The starting design was a 126-residue nanobody modelled against a KTSC domain-containing protein from Sphingobacteriales.

Target sequence: MPSAVIKSYRYDGDTQIFEVVYHSGKVYHYLNVPESEYRLFKATMVKGIWFNRHIKNKYAFKEVTPGLNQTDLFTT

Starting design: QVQLQESGGGLVQPGSSLRLSCAASGFTSDDDYEHWVRQAPGKGPEWVSIINVKAGYENYATSVKGRFSISRDNPSKTLYLQMNSLRPEDSAVYYCARVQPGILLGPAKLMNSAYRGQGTQVTVSS

Structure prediction before any mutation:
């Protein structure tokens, strides 16, 4: 059973945060991911399998969601 | 109700240290990303540092690694930036910014965030 299918991704070389969006709509940030790891991920043809083997179980992570405070910007 | 307010800037000589503070109020989560961003005259905004206390995570721009240290006093919810070995190229207005964990924001978006302070001037000059 695949655990989740990656819909899109991006990487920030300054913060070393690897953001993954799954087709479920869930968004995760993987922390302290070296740029060299990201480049290997970009280069692989089997991204889901590679990610699970090399990123998912190796780096600390957090689930992220749209902020409640964005609505607070537009309320009185 | 001011959400964020920076302080602690000043005029110092190269090699000096300064500690910037960012007072925060009105936030309900310890899971936000907290940033320092700076902007020098004639330059675009530059990301400096990030912290997330809940994840035990911090990181720095390569230009300041080893010299700057980000921290947070959890009881007061005050964000700090300890700046050591200051150089003239560190001269800028420094801003703190706080965003809920979501899609990552670049320095331009952080500068336009509703949860950004007014800034504090740091000038490093001989």
């Amino acid at each position: 059973m695949p655990s989740a299918v990656i819909k899109s991704y991006r990487y920030d070389g300054d913060t070393q945060i690897f953001e993954v969006v799954y087709h479920s709509g869930k968004v995760y940030h993987y922390l302290n991911v070296p740029e060299s790891e990201y480049r290997l991920f970009k280069a692989t043809m089997v991204k889901g399998i590679w990610f699970n083997r090399h990123i998912k179980n190796k780096y600390a992570f957090k689930e992220v969601t749209p902020g409640l405070n964005q609505t607070d910007l537009f309320t009185t | 109700q001011v959400q964020l307010q920076e302080s602690g800037g000043g005029l110092v000589q190269p090699g000096s240290s300064l500690r910037l503070s960012c007072a925060a109020s009105g936030f309900t989560s310890d899971d936000d990303y907290e940033h320092w961003v700076r902007q020098a005259p004639g330059k675009g905004p530059e990301w400096v540092s990030i912290i997330n206390v809940k994840a035990g995570y911090e990181n720095y721009a390569t230009s300041v690694k080893g010299r700057f240290s980000i921290s947070r006093d959890n009881p007061s919810k005050t964000l700090y930036l300890q700046m050591n070995s200051l150089r003239p190229e560190d001269s800028a207005v420094y801003y703190c910014a706080r965003v809920q964990p979501g899609i990552l924001l670049g320095p331009a978006k952080l500068m336009n965030s509703a949860y950004r302070g007014q800034g504090t001037q740091v000038t490093v000059s001989s």

All structures and binding effects described here were computed and would need confirming by experiment. Numbering is sequential along each chain, with no antibody scheme, and residues belong to the nanobody unless assigned to the target.

In CDR1, D31 formed a salt bridge with target K62, while Y33 lay against target I17, H29 and K62 and hydrogen-bonded to the histidine. Framework W47 and CDR2 residues I50, Y57 and N59 gathered around the target's D14/T15 loop. From CDR3, Q100, P101 and L104 reached target N69, V64 and I17, respectively. This design was the first to serve as the current lead.

## Design 1: I50->V/L104->F

I50 had rested on target T15, and L104 on target I17. Predicted affinity fell when both were replaced. The complex could not be modelled reliably, so the effects of the shorter valine and bulkier phenylalanine remained unresolved.

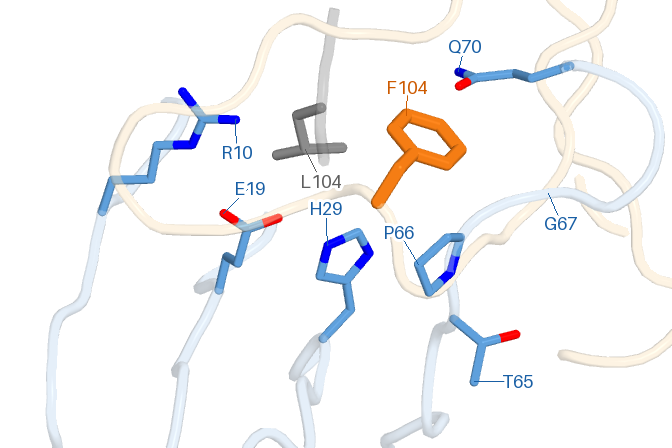
L104->F is overlaid on the starting pose, with the old side chain gray, the new one orange and target residues, including R10, E19 and H29, blue. Only one of the repeated predictions is pictured each time, with dashes for its possible hydrogen bonds; the discussion ignores those that don't recur across predictions.

## Design 2: P101->A/Y115->F

P101 had contacted target V64, whereas Y115 had no lasting partner. The pair left predicted affinity about the same, and neither mutation was kept. A101 only grazed target H29, K62 and V64, suggesting that the proline ring's packing was dispensable here.

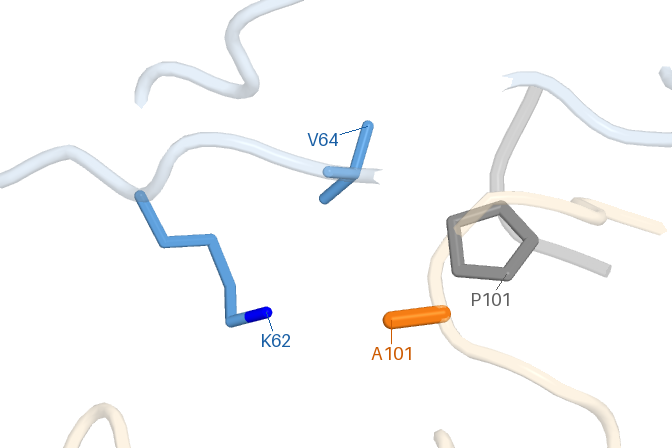
P101->A is shown beside target K62 and V64.

## Design 3: Y57->W/L104->H

Y57 had hydrogen-bonded to the backbone of target T15 and covered target I17, L31 and N32; L104 also met target I17. Predicted affinity fell, and no dependable pose emerged. Either mutation could have disturbed the nonpolar packing around that isoleucine.

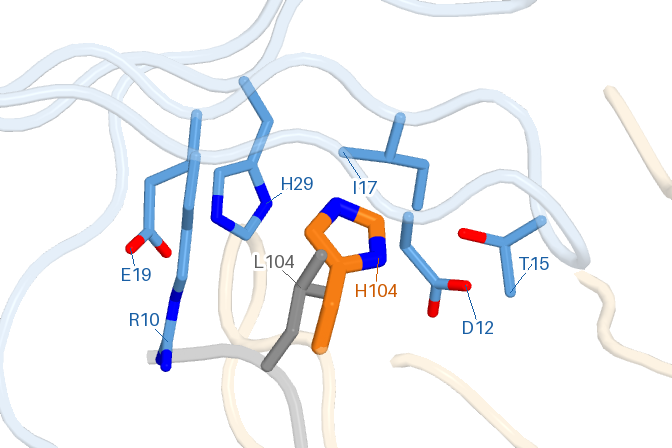
L104->H is overlaid on the starting pose near target D12, I17 and E19.

## Design 4: Y57->W/Y115->N

The tyrosine bonded to target T15 again became tryptophan, now alongside a mutation of the unengaged Y115. The result was a fall in predicted affinity. The binder's placement was too uncertain to show which mutation was responsible.

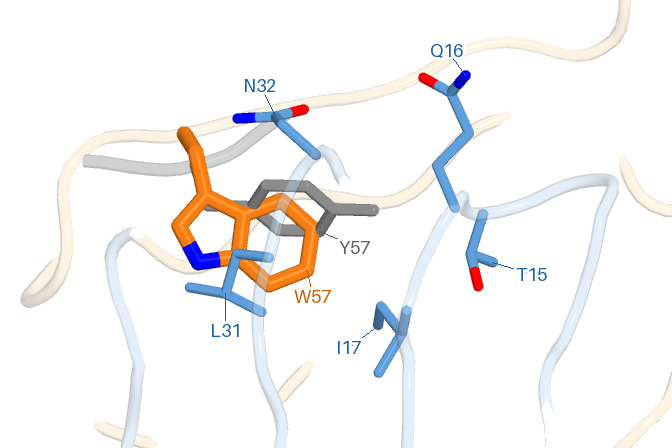
Y57->W is superimposed on the starting pose beside target T15, I17 and L31.

## Design 5: Y33->P/N59->D

Y33 had spanned target I17, H29 and K62, and N59 had hydrogen-bonded to target T15 and Q16. Replacing them lowered predicted affinity and left no trustworthy pose. Proline lacks the aromatic ring and hydroxyl, and aspartate lacks the amide's hydrogen-bond donor, so both were plausible causes.

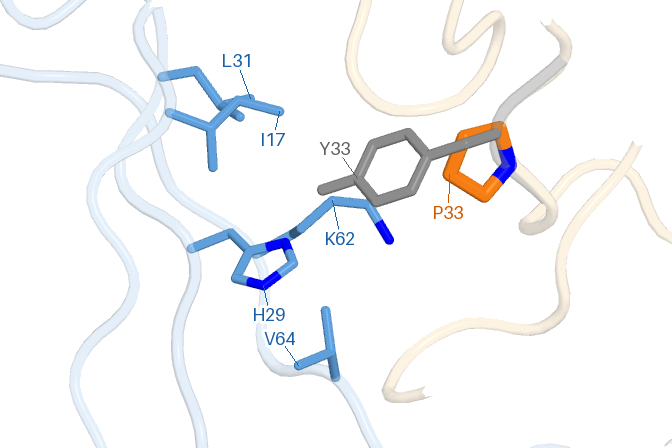
Y33->P is placed on the starting pose near target I17, H29 and K62.

## Design 6: Y57->R/I103->T

Y57 had covered target I17 and L31, while I103 only brushed target R10. Predicted affinity fell with this pair. No new contacts could be assigned, although a flexible, charged arginine may have been poorly matched to that nonpolar patch.

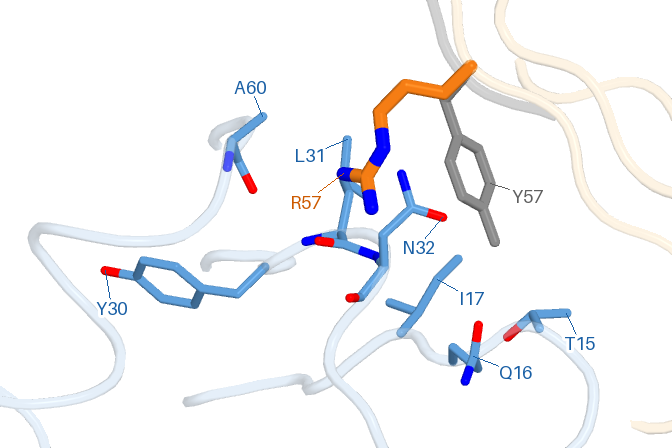
Y57->R is overlaid on the starting pose among target T15, I17, L31 and N32.

## Design 7: Y33->W/Y57->M

Both tyrosines had touched target I17, with hydrogen bonds to target H29 and T15, respectively. Without them, predicted affinity fell. The model gave no reliable arrangement, leaving the lost hydroxyls and altered shapes as possible explanations.

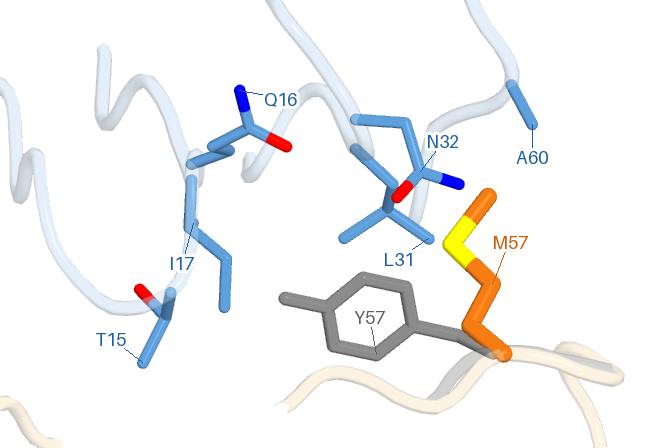
Y57->M is laid onto the starting pose beside target T15, I17 and L31.

## Design 8: Y57->W

Here Y57, the partner of target T15, I17, L31 and N32, was mutated alone. Predicted affinity fell, and the pose was again uncertain. Tryptophan was thus unfavorable by itself, perhaps because its larger ring could not reproduce tyrosine's combination of packing and hydrogen bonding.

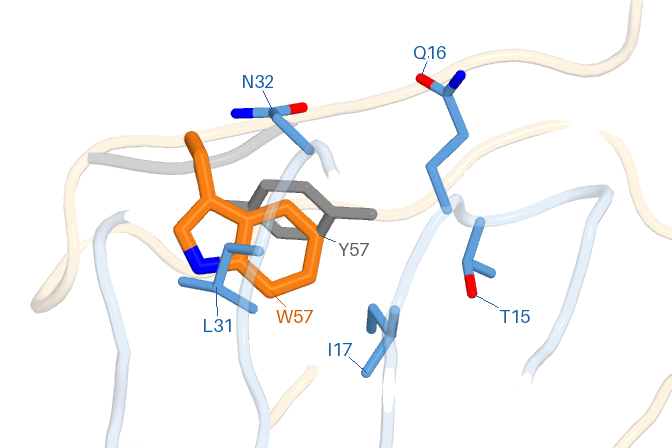
Y57->W is shown on the starting pose with target T15, Q16, I17, L31 and N32.

## Design 9: Y115->H

Y115, at the end of CDR3, had made no persistent target contact. Histidine nevertheless lowered predicted affinity, and the binder could not be placed with confidence. The contacts did not explain this result.

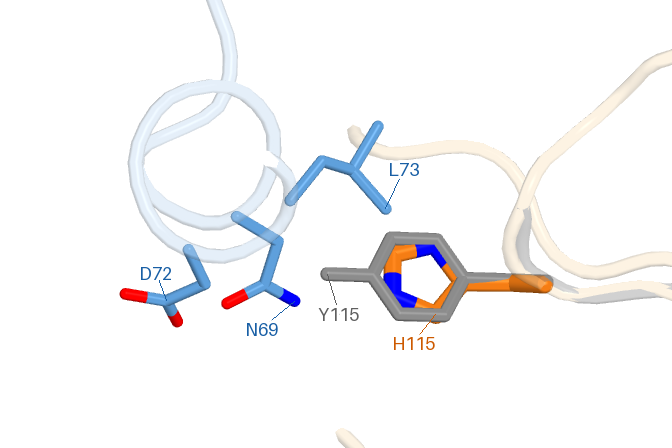
Y115->H is superimposed on the starting pose near target N69, D72 and L73.

## Design 10: K54->S/I103->Y

K54 had lacked a stable partner, and I103 had only skimmed target R10. Predicted affinity rose, making this design the current lead.

In a shifted pose, Y103 lay against target V27, P66 and Q70, and its backbone hydrogen-bonded to target N69. S54 lightly touched target K62, N52 gained a hydrogen bond to that lysine, and L104 reached target E19. Broader CDR3 packing or removal of a positive charge near target K62 could each have contributed.

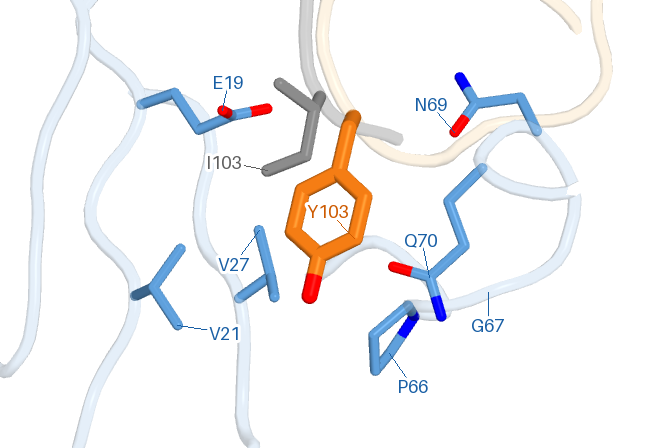
I103->Y is shown among target V27, P66, N69 and Q70.

## Design 11: N52->I

N52 had hydrogen-bonded to target K62 in the current lead. With isoleucine there, predicted affinity rose, and the mutation was carried forward.

I52 packed against the same lysine, and the pose moved again, with S54 now supplying a hydrogen bond to it. This arrangement probably suited lysine's hydrocarbon stem and polar tip. It apparently outweighed the loss of a D31 backbone bond to target K62, N59 packing against target T15 and L104 packing against target E19.

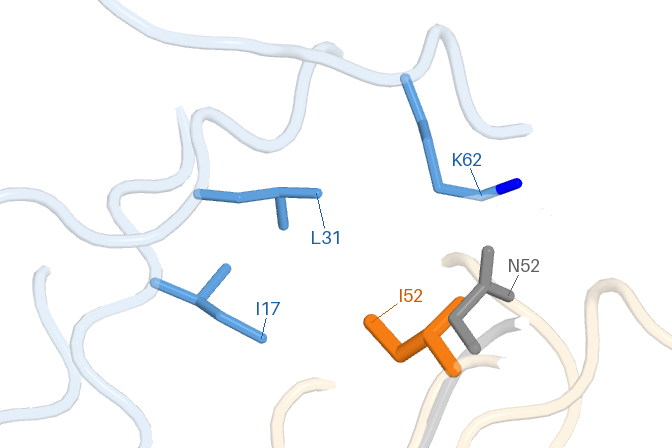
N52->I is shown with target I17, L31 and K62.

## Design 12: Y57->F/V99->E

Y57 still bonded to the target T15 backbone, while V99 had marginal contact with target Q70. The double mutation lowered predicted affinity. F57 retained the packing against target I17, L31 and N32 but lost the hydrogen bond, and E99 found no steady partner. This pointed to a role for the hydroxyl, although the added charge may also have been costly.

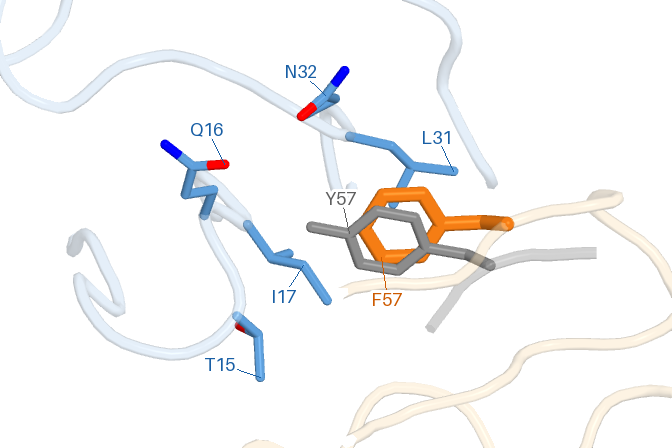
Y57->F is shown beside target T15, I17, L31 and N32.

## Design 13: Y103->V

In the current lead, Y103 rested against target G67 and Q70. Predicted affinity held roughly level with valine, which was not adopted. V103 made no lasting contact, suggesting that the aromatic packing added little in this background.

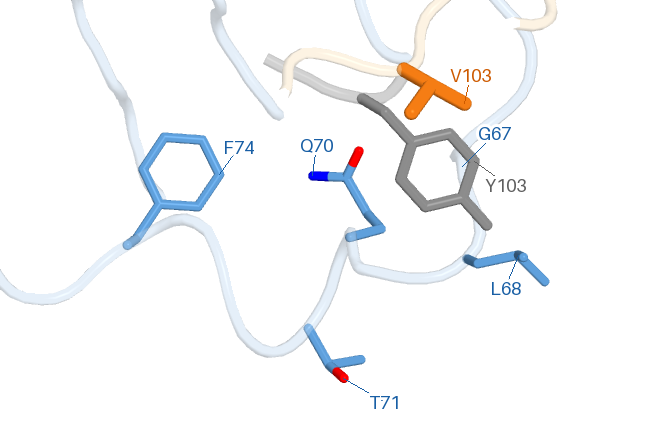
Y103->V is shown near target G67, L68 and Q70.

## Design 14: L104->I/Y115->H

L104 had contacted target R10, D12 and I17, and Y115 by now lay against target Q70. Little changed in predicted affinity, so the current lead stood. I104 preserved a backbone hydrogen bond to target R10 and packed against target D12, E19 and H29, possibly an even exchange. The contrast with design 9 suggested that the effect of Y115->H depended on the surrounding sequence or pose.

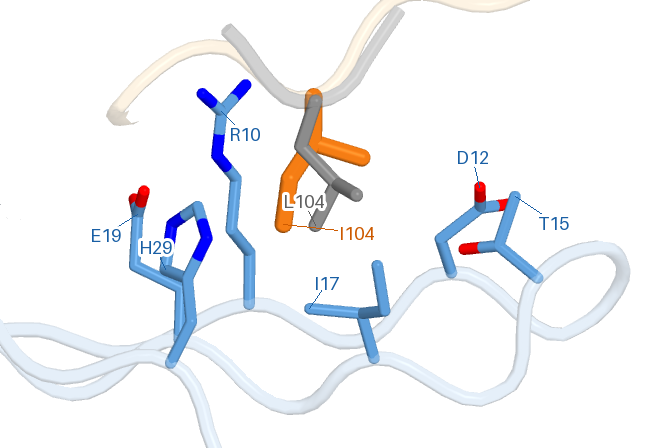
L104->I is shown among target R10, D12, I17, E19 and H29.

## Design 15: Q100->G/Y103->R

Q100 had only grazed target Q70, while Y103 leaned on target G67 and Q70. Together the mutations raised predicted affinity, and both entered the current lead.

R103 formed a salt bridge with target D72, G100 had no consistent contact, and Y33 lost its packing against target I17. Charge pairing may have helped, as may glycine's backbone freedom, but neither mutation was tested alone.

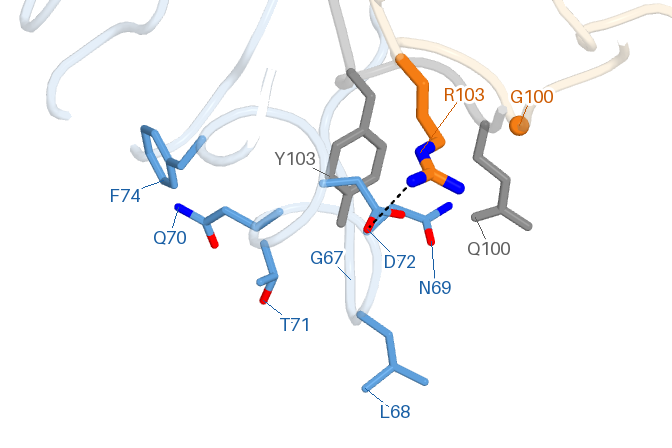
Q100->G/Y103->R is shown with target G67, N69, Q70 and D72.

## Design 16: S54->W

S54 had hydrogen-bonded to target K62. Predicted affinity fell sharply with tryptophan, and no credible pose remained. The large, rigid ring probably crowded the site while removing serine's bond.

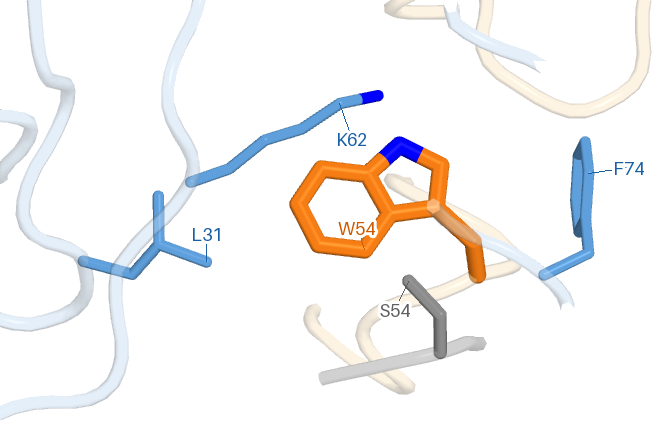
S54->W is shown near target L31, K62 and F74.

## Design 17: K109->R

K109 had made only glancing contact with target T75. A rise in predicted affinity followed, and this design became the current lead.

R109 itself merely brushed target N69. Elsewhere, Y33 regained target I17, and the backbones of G102 and R103 gained hydrogen bonds to target H29 and N69, respectively. The benefit therefore seemed indirect, perhaps arising from how CDR3 settled.

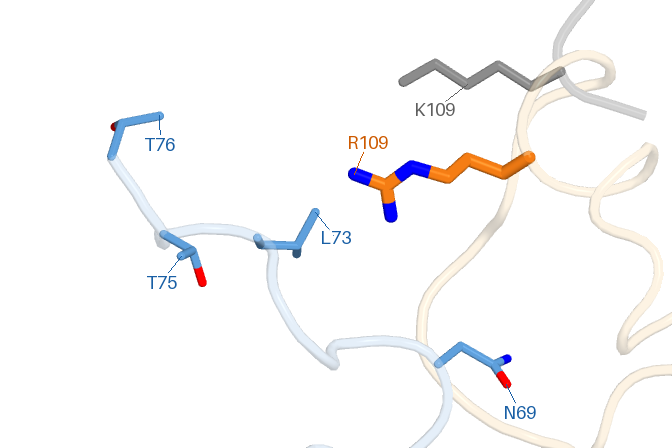
K109->R is shown beside target N69, L73 and T75.

## Design 18: N59->L/L104->I

N59 had hydrogen-bonded to target Q16 and the target T15 backbone. L104 had covered target I17, E19 and H29, with its backbone bonded to target R10 and E19. Predicted affinity fell steeply, and the current lead was retained.

L59 touched the same partners without hydrogen bonds, and I104 met target D12, I17 and H29 without the backbone bonds. As the pose shifted, Y33 and I52 lost their packing against target K62, and G100 lost a backbone bond to target N69. Because L104->I was tolerated in design 14, N59->L was the likelier cause, though the backgrounds differed.

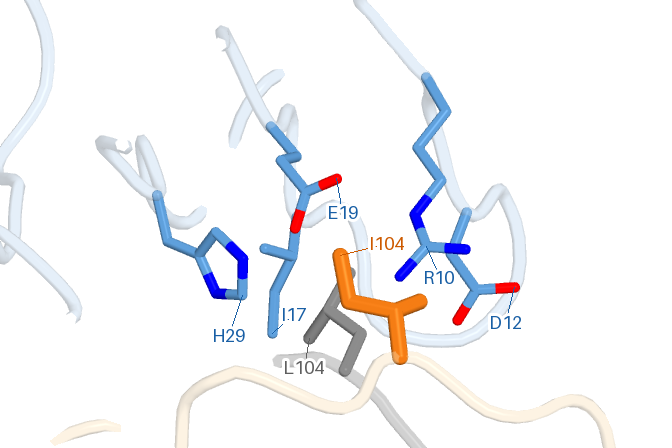
L104->I is shown with target R10, D12, I17, E19 and H29.

## The final design and the target's preferences

Design 17 ranked best overall, with predicted affinity far above that of the starting design. It carried N52->I/K54->S/Q100->G/I103->R/K109->R, and its interface was modelled with confidence.

Final design: QVQLQESGGGLVQPGSSLRLSCAASGFTSDDDYEHWVRQAPGKGPEWVSIIIVSAGYENYATSVKGRFSISRDNPSKTLYLQMNSLRPEDSAVYYCARVGPGRLLGPARLMNSAYRGQGTQVTVSS

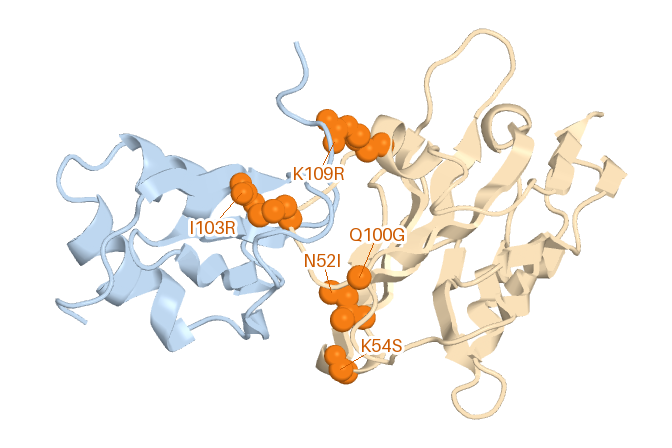
The final complex is shown with the target pale blue, the binder pale orange and the side chains that differ from the start as orange spheres.

The predictions favored tyrosines at 33 and 57, which combined packing around target I17 with hydrogen bonds, and asparagine at 59 to bond with target T15 and Q16. W47 and I50 covered the target's D14/T15 loop. Target K62 was best served by an acidic residue at 31, a nonpolar one at 52 and a small polar one at 54.

In CDR3, the favored combination was glycine at 100, arginine at 103 and 109, and leucine at 104. Much of this contact ran through backbone hydrogen bonds to target R10, E19, H29 and the target loop from T65 to N69. R103 finally paired with target E19 rather than D72, despite the like charge of target R10 nearby, so its partner appeared to depend on context.

The predictions disfavored tryptophan at 54 or 57 most clearly. On the less direct evidence of paired mutations, they also argued against rings at 104 and against giving up the hydrogen-bonding side chains of Y33, Y57 and N59.